# A nanobody against a DUF4168 domain protein

The target was a DUF4168 domain-containing protein from Ignavibacteriota, or possibly one domain of it. The binding site was mostly helical and included a short loop.

Target sequence: MKIRTVAMLLSISMFAAAFTVTGYGSSADDAMAVMKEYVETLESIKTVDDANAMKGKLQELGKKLSEMNGTEAEAQKLAEDPEFSELTQKMMNEVGRLMKDSEIGPIVTEAMQSISN

The binder was a 119-residue nanobody, with three binding loops (CDR1, CDR2 and CDR3) on a supporting framework.

Starting sequence: EVQLVESGGGLVQPGGSLRLSCAASGFTGSSIFMSWVRQAPGKGLEWVSYISVSGGSTNYADSVKGRFTISRDNSKNTLYLQMNSLRAEDTASYYCARSEGFNPFAGVWGQGTLVTVSS

The predicted pose of the binder on its target:
């Protein structure tokens, strides 16, 4: 599997205007909630059947993350938040675990790369 | 047009150092993070480090903490990874990536630069 395949997928920024014009509850809090659910979903995958069952959910959550944009200040605050840093590390650890599995890895990789409506 | 180009990889002995560069160009749109990701031959992806777009926040995988330093030069649109005290397990292709919104996987990735640590 080549990382370049992952890099050629482009996200649709359908939420960018919404985040730049509407302001109650920070987009950082929303991103944190989606990140938590993404990590929990990855953690739930132990078998090929789990991966197949969760593929659609991973695609939906990934699309949400790709479409979320905040102000530069909101993004910086989130990037410096220790909880967000911990979630990011957990996500990378779980992806690494899943990608090492020759059967699960391809399913999860496809789910993370897909941009479907 | 090429948007992320990594350089600085090569062959180095254990205990040695390398500095990777990632030249970024042509970007529009929002991004939260830039990062270094590596893939050892025949292995899965490993997130090495990330840095906020402003450069004010950094984080590292436990496997590289204390040995690697991520930085950026905003005036040159360039991301760096200083790698010290290299070990055989650091052998990998190293990619820089710029996130798409909050999704670190769907963004733009470079073509990679190979680092080989061999005694």
């Amino acid at each position: 599997m080549k990382i370049r395949t992952v890099a050629m997928l482009l996200s649709i920024s359908m939420f960018a205007a919404a985040f730049t014009v509407t302001g109650y509850g920070s987009s950082a809090d929303d991103a944190m909630a989606v990140m938590k659910e993404y990590v929990e979903t990855l953690e739930s995958i132990k078998t090929v059947d789990d991966a197949n069952a969760m593929k659609g959910k991973l695609q939906e959550l990934g699309k949400k993350l790709s479409e979320m944009n905040g102000t530069e200040a909101e993004a910086q605050k989130l990037a410096e938040d220790p909880e967000f840093s911990e979630l990011t590390q957990k996500m990378m650890n779980e992806v690494g675990r899943l990608m090492k599995d020759s059967e699960i890895g391809p399913i999860v990789t496809e789910a993370m790369q897909s941009i479907s409506n | 047009e090429v948007q992320l180009v990594e350089s600085g990889g090569g062959l180095v002995q254990p205990g040695g150092s390398l500095r990777l560069s990632c030249a970024a160009s042509g970007f529009t749109g929002s991004s939260i993070f830039m990062s270094w990701v590596r893939q050892a031959p025949g292995k899965g992806l490993e997130w090495v480090s990330y840095i906020s777009v402003s450069g004010g926040s950094t984080n590292y995988a436990d496997s590289v903490k204390g040995r690697f330093t991520i930085s950026r030069d905003n005036s040159k649109n360039t991301l760096y990874l200083q790698m010290n005290s290299l070990r055989a397990e650091d052998t990998a292709s190293y990619y820089c990536a710029r996130s798409e919104g909050f999704n670190p996987f769907a963004g733009v990735w470079g073509q990679g630069t190979l680092v080989t640590v061999s005694s």

Residues are numbered sequentially along each chain, not by an antibody scheme. All structures and binding effects described here were computed rather than measured. Each step mutated the best design so far, and only improvements were carried forward.

## CDR2 and CDR1

Step 1 made V53→L in CDR2, where the valine had no steady contact with the target. The variant was predicted to bind about as tightly as the starting design. Leucine found no lasting partner either, which probably explained the result.

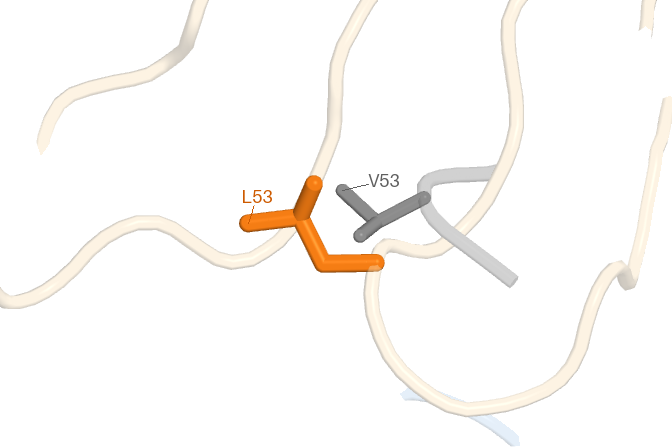
V53→L, with no target residue near enough to draw; close-ups show the old side chain in gray, the new one in orange and any target residues in blue. In every panel, a dashed line is a polar contact in that particular model; only those that persist from model to model count as bonds in the text.

Step 2, F33→M, replaced a CDR1 ring that rested against target F84. In this binder, the mutation was modelled as neutral for binding. Methionine met target T88 instead, and the pose shifted, with gains and losses that apparently balanced.

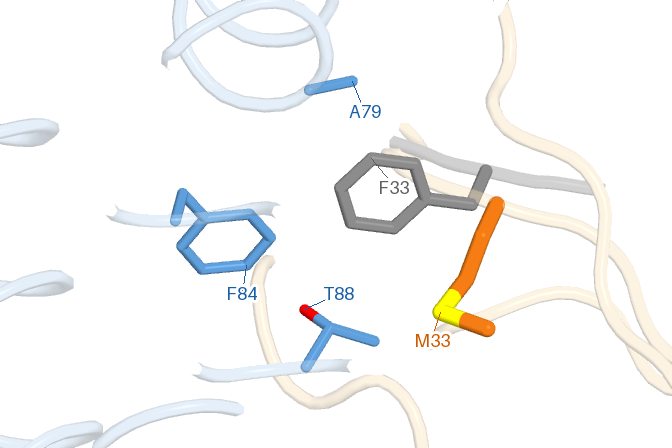
F33→M beside target A79, F84 and T88.

## The CDR3 loop

Step 3 combined G101→P/F102→L. The glycine had grazed target L65, S66, M68 and N69, while the phenylalanine lay against target A31, L65 and L78 and shared a backbone hydrogen bond with L65. Versus the starting design, predicted binding was far worse. The variant could not be placed reliably, so contacts offered no explanation, and neither mutation could be blamed alone.

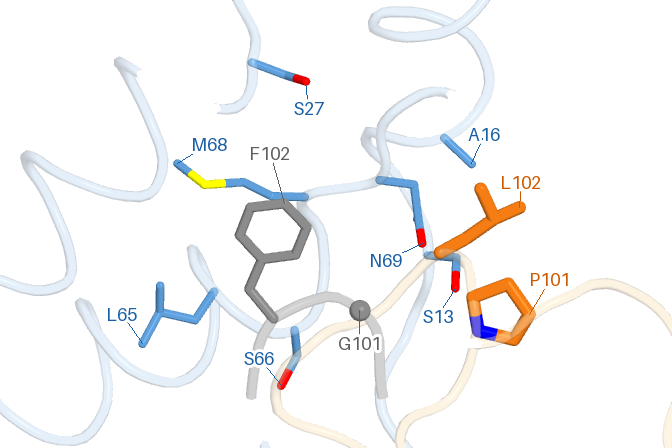
G101→P/F102→L laid onto the earlier pose, near target S27, L65, S66, M68 and N69.

Step 4 made N103→F. The asparagine had touched target L65 and S66, hydrogen-bonding to S66 and the backbone of G62. Predicted affinity improved, and this became the best design so far. In a shifted pose, the ring kept those neighbors and also reached target Y38, M91 and I115, while binder S54 gained a hydrogen bond to target E80. Burying nonpolar surface probably outweighed the lost hydrogen bonds.

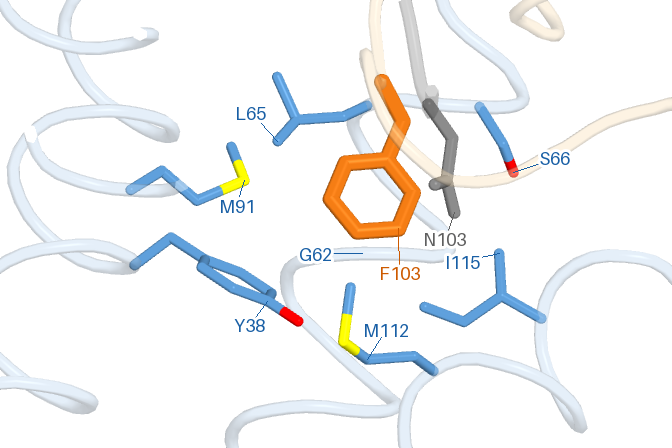
N103→F among target Y38, G62, L65, S66, M91 and I115.

Step 5, G107→D, changed a glycine that only brushed target S116. Following the mutation, the modelled complex was less stable than with the best design so far. Aspartate pressed against S116 and the pose moved, perhaps because the site had little room for a charged side chain.

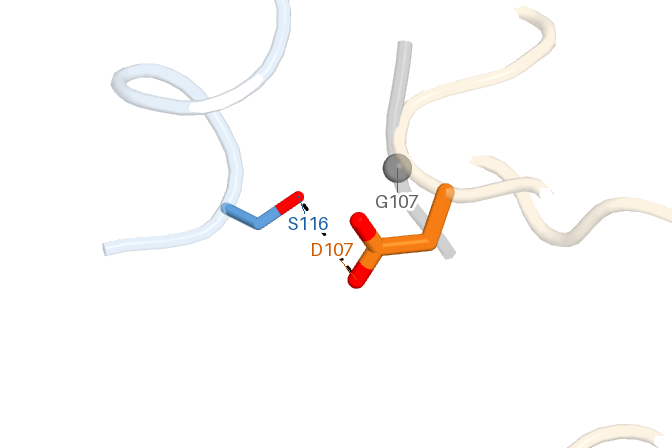
G107→D near target S116, with the old binder laid onto the new pose.

Step 6 made E100→P, where the glutamate lay against target S66. The predicted interaction suffered. Proline kept that contact, but the pose shifted and, despite gains elsewhere, binder I32 and Y50 parted from target F84 and M92, respectively. Proline's restricted backbone may have reshaped the loop.

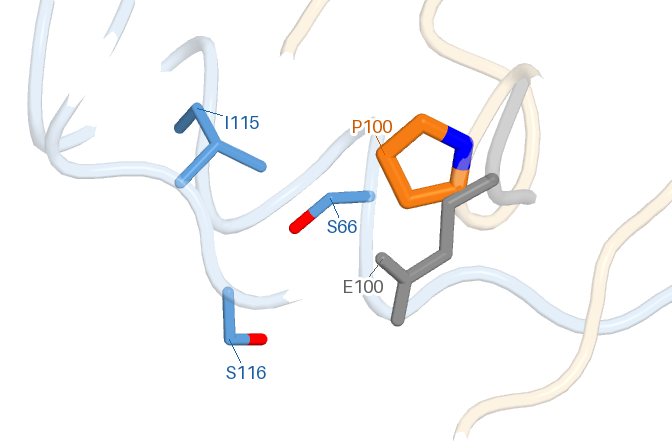
E100→P near target S66, I115 and S116.

Step 7, F105→N, replaced a ring seated among target M91, M92, V95 and M112. The variant was predicted to bind less tightly than the best design so far. Asparagine retained only M92, and in the altered pose binder Y50 lost target T88 and M92. A small amide seemed poorly suited to this methionine-rich patch.

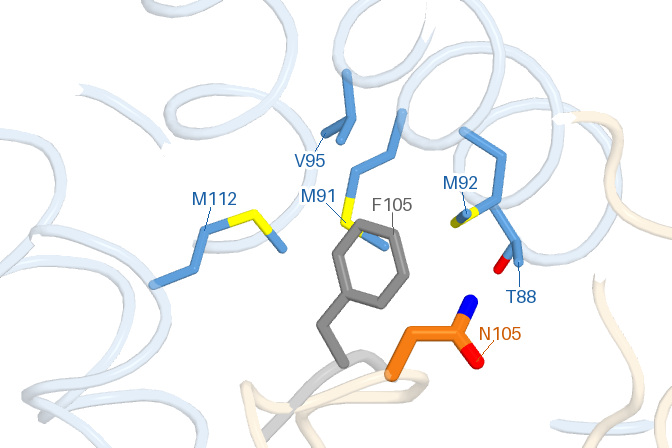
F105→N among target T88, M91, M92, V95 and M112.

Step 8 made F102→M. The phenylalanine by then contacted target S27, A31, M68, N69, A75 and L78, with backbone hydrogen bonds to L65 and M68. The mutation was computed to be neutral for binding and was not kept. Methionine preserved most of the packing and the bond to L65, suggesting that a flexible nonpolar chain could stand in for the ring.

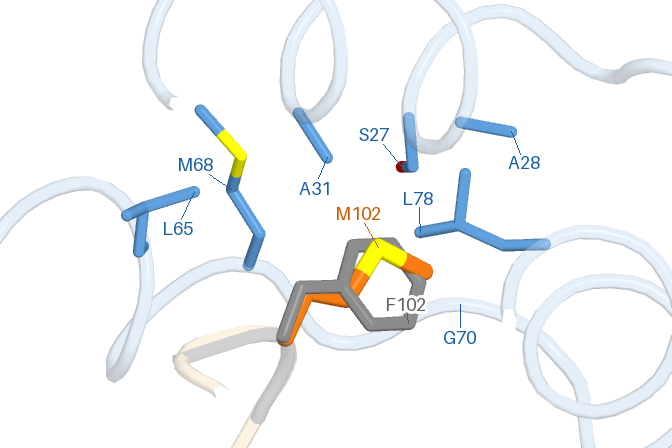
F102→M among target S27, A31, L65, M68 and L78.

## Across the three loops

Step 9 combined F33→Y/F102→Y. Binder F33 had rested on target F84 and T88, and F102 occupied the pocket just described. Versus the best design so far, the variant was predicted to bind far better, and both mutations were kept.

Each tyrosine preserved its ring's contacts and added a hydrogen bond to the target backbone: Y33 to A79, which it also packed against, and Y102 to G70. The hydroxyls probably supplied polar anchors without sacrificing packing, although this step could not divide the credit between them.

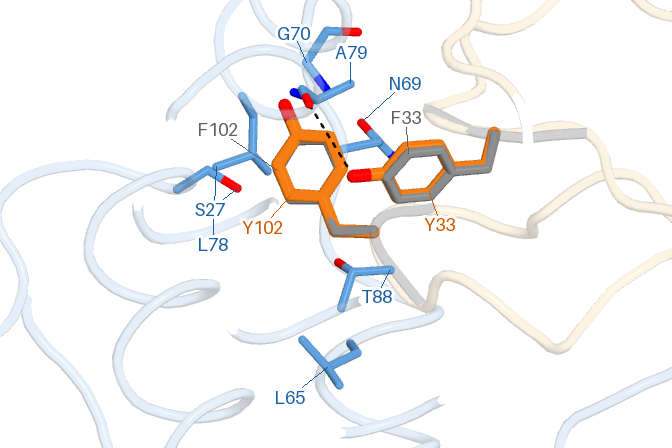
F33→Y/F102→Y with target S27, L65, N69, G70, L78, A79 and T88.

Step 10, F103→I, changed the ring that touched target Y38, G62, L65, S66, M91 and I115. Predicted affinity fell. Isoleucine no longer reached Y38 or M91, which the original asparagine had also missed. The position therefore seemed to need reach as well as nonpolar character.

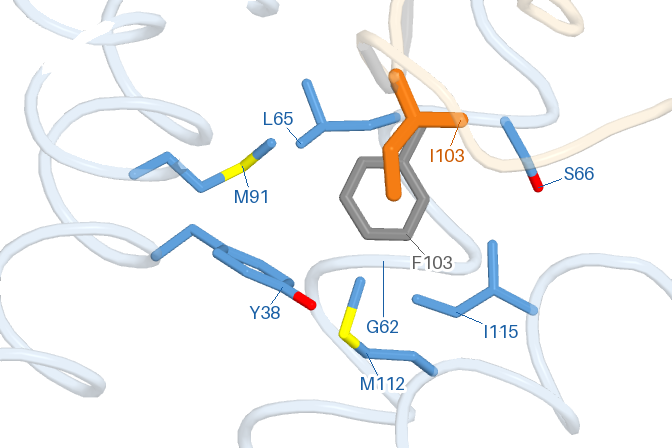
F103→I among target Y38, G62, L65, S66, M91 and I115.

Step 11 made Y50→R in CDR2, where the tyrosine covered target T88 and M92. After this mutation, the computed complex was less stable. Arginine kept T88 and hydrogen-bonded to target S85 but lost M92. The new bond apparently did not repay the loss of aromatic packing.

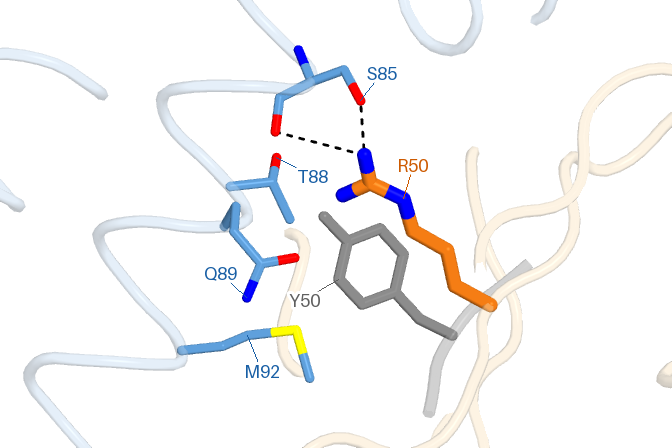
Y50→R beside target S85, T88, Q89 and M92.

Step 12, G101→S, altered the CDR3 glycine that skimmed target L65, S66, M68 and N69. The predicted interaction suffered greatly. Serine packed against S66 and the pose shifted. Binder Y33 lost its bond to target A79, although new contacts included a salt bridge from binder E46 to target K100. The loop may have needed glycine's small size or backbone freedom, which would also fit step 3.

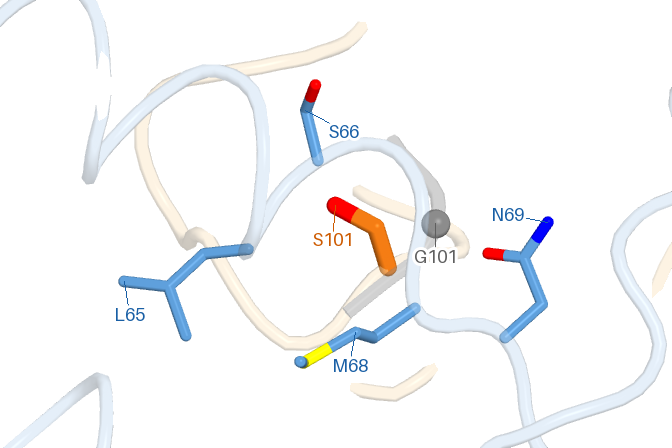
G101→S near target L65, S66, M68 and N69, with the old binder laid onto the new pose.

Step 13 returned to V53→L, with the valine still lacking a steady target contact. The variant was predicted to bind more tightly than the best design so far and replaced it.

Leucine lay against target Q76 and made a backbone hydrogen bond to it. Further backbone bonds linked binder S31 and S54 to target Q76, and binder G56 to target E80. Since the same mutation had been neutral in step 1, the intervening changes had probably brought CDR2 within reach of this helix.

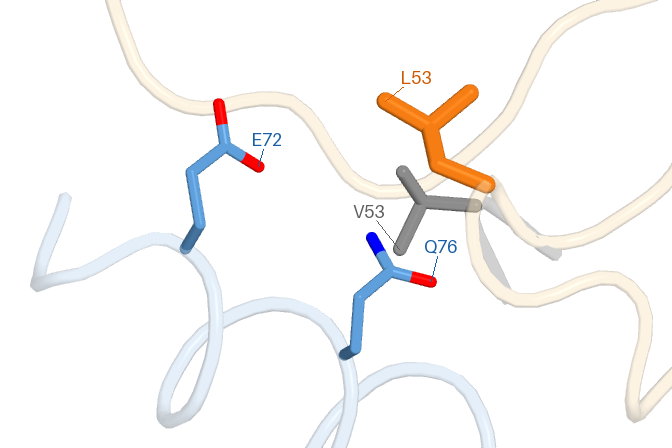
V53→L beside target E72 and Q76.

Step 14 made E100→N, at a glutamate now only lightly touching target L65 and S66. The mutation was a large setback for predicted binding. Asparagine packed against S66, and the contacts did not explain the loss. Both replacements tried here removed a negative charge, which may have mattered.

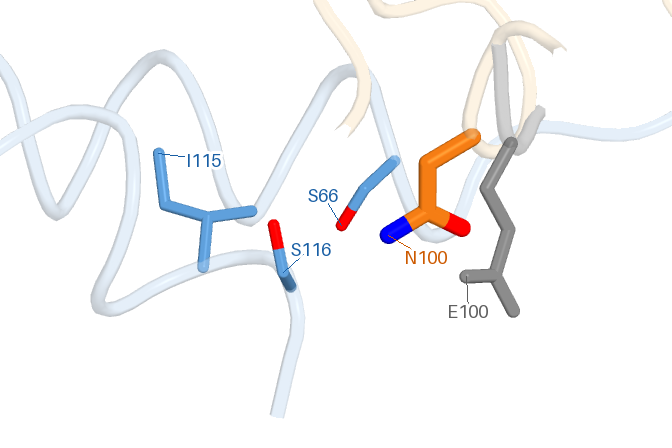
E100→N near target S66, I115 and S116.

## Around target A79 and E80

Step 15, Y33→M, replaced the tyrosine that touched target A79, F84 and T88 and hydrogen-bonded to the A79 backbone. Compared with the best design so far, modelled binding was far worse. Methionine kept F84 and T88 but lost A79, while binder S30 and S31 lost their bonds to target G70 and Q76. Methionine had matched phenylalanine in step 2, so the missing hydroxyl was the likelier cause than the missing ring.

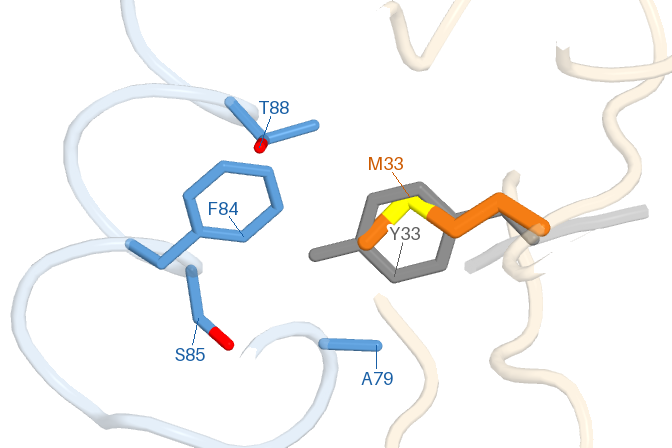
Y33→M beside target A79, F84, S85 and T88.

Step 16, Y33→F, removed only the hydroxyl from that same tyrosine. Predicted affinity dropped sharply. The ring contacted only target F84, and hydrogen bonds from binder S30, S31 and S52 disappeared. This isolated the hydroxyl's contribution and suggested that its bond to target A79 helped hold CDR1 and CDR2 in place.

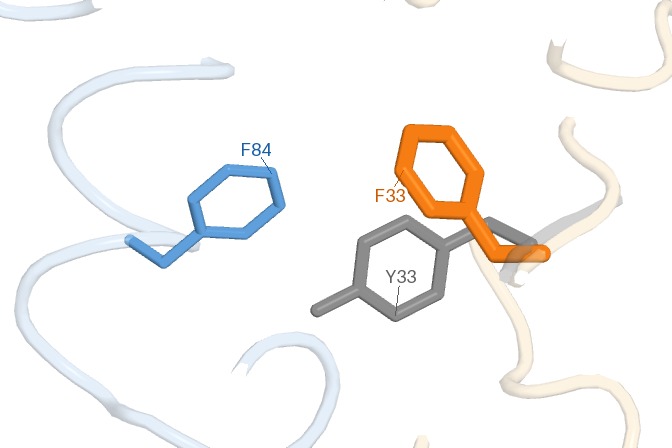
Y33→F beside target F84, with the old binder laid onto the new pose.

Step 17 made G56→K in CDR2, where the glycine had a backbone hydrogen bond to target E80. The resulting complex was predicted to be about equally stable, so glycine stayed. Lysine traded the bond for packing against E80, apparently an even exchange, and no salt bridge appeared despite the opposite charges.

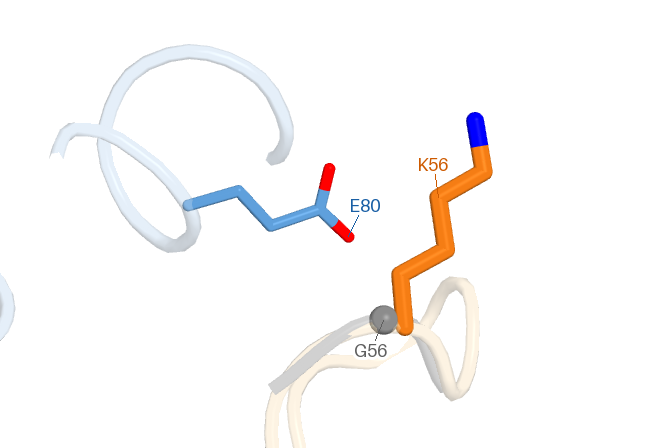
G56→K beside target E80.

## Around target S66 and G70

Step 18 combined S30→N/E100→N. The CDR1 serine had hydrogen-bonded to the backbone of target G70, and the glutamate had grazed target L65 and S66. The predicted interaction suffered relative to the best design so far. Binder N30 kept the G70 bond, and N100 lay against S66. Step 14 pointed to E100→N as the likely cause, though the contacts did not explain why the loss was milder here.

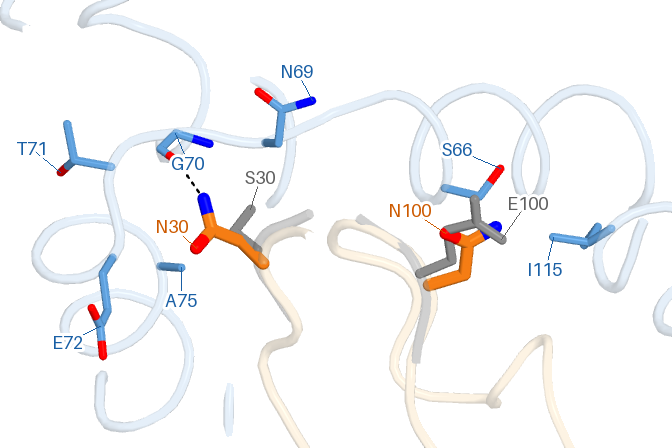
S30→N/E100→N near target S66, N69, G70, T71 and I115.

## The whole interface

The best design overall came from step 13. It carried F33→Y/V53→L/F102→Y/N103→F and was predicted to bind far better than the starting nanobody, with a confidently modelled interface.

Final sequence: EVQLVESGGGLVQPGGSLRLSCAASGFTGSSIYMSWVRQAPGKGLEWVSYISLSGGSTNYADSVKGRFTISRDNSKNTLYLQMNSLRAEDTASYYCARSEGYFPFAGVWGQGTLVTVSS

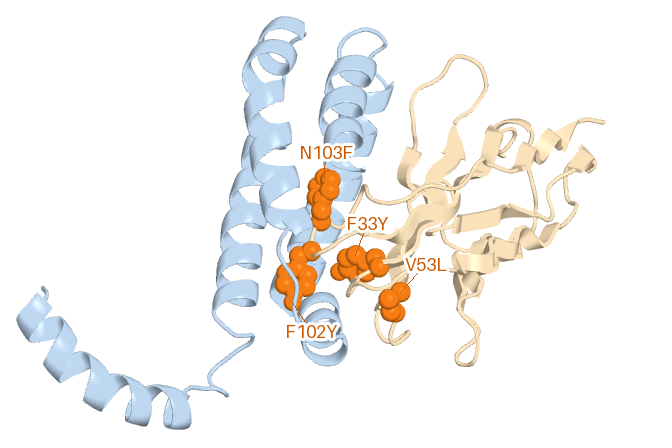
The final complex, with the target in pale blue, the binder in pale orange and the side chains that differ from the start as orange spheres.

The predictions favored large nonpolar side chains in CDR3: F103 reaching target Y38 and M91, and F105 covering target M91 and M112. Position 102 accepted phenylalanine or methionine, while tyrosine added a bond to target G70 whose separate value was untested.

In CDR1, they favored tyrosine at 33, with its ring on target F84 and its hydroxyl bonded to the A79 backbone. In CDR2, they favored aromatic Y50 over target T88 and M92 and, once the other three mutations were present, leucine at 53 against target Q76.

The changes to avoid, by these predictions, were shrinking the side chains at binder positions 103 and 105, removing the Y33 hydroxyl, and placing arginine at 50 or aspartate at 107. Binder E100 and G101 were also best retained, even though both touched the target only lightly.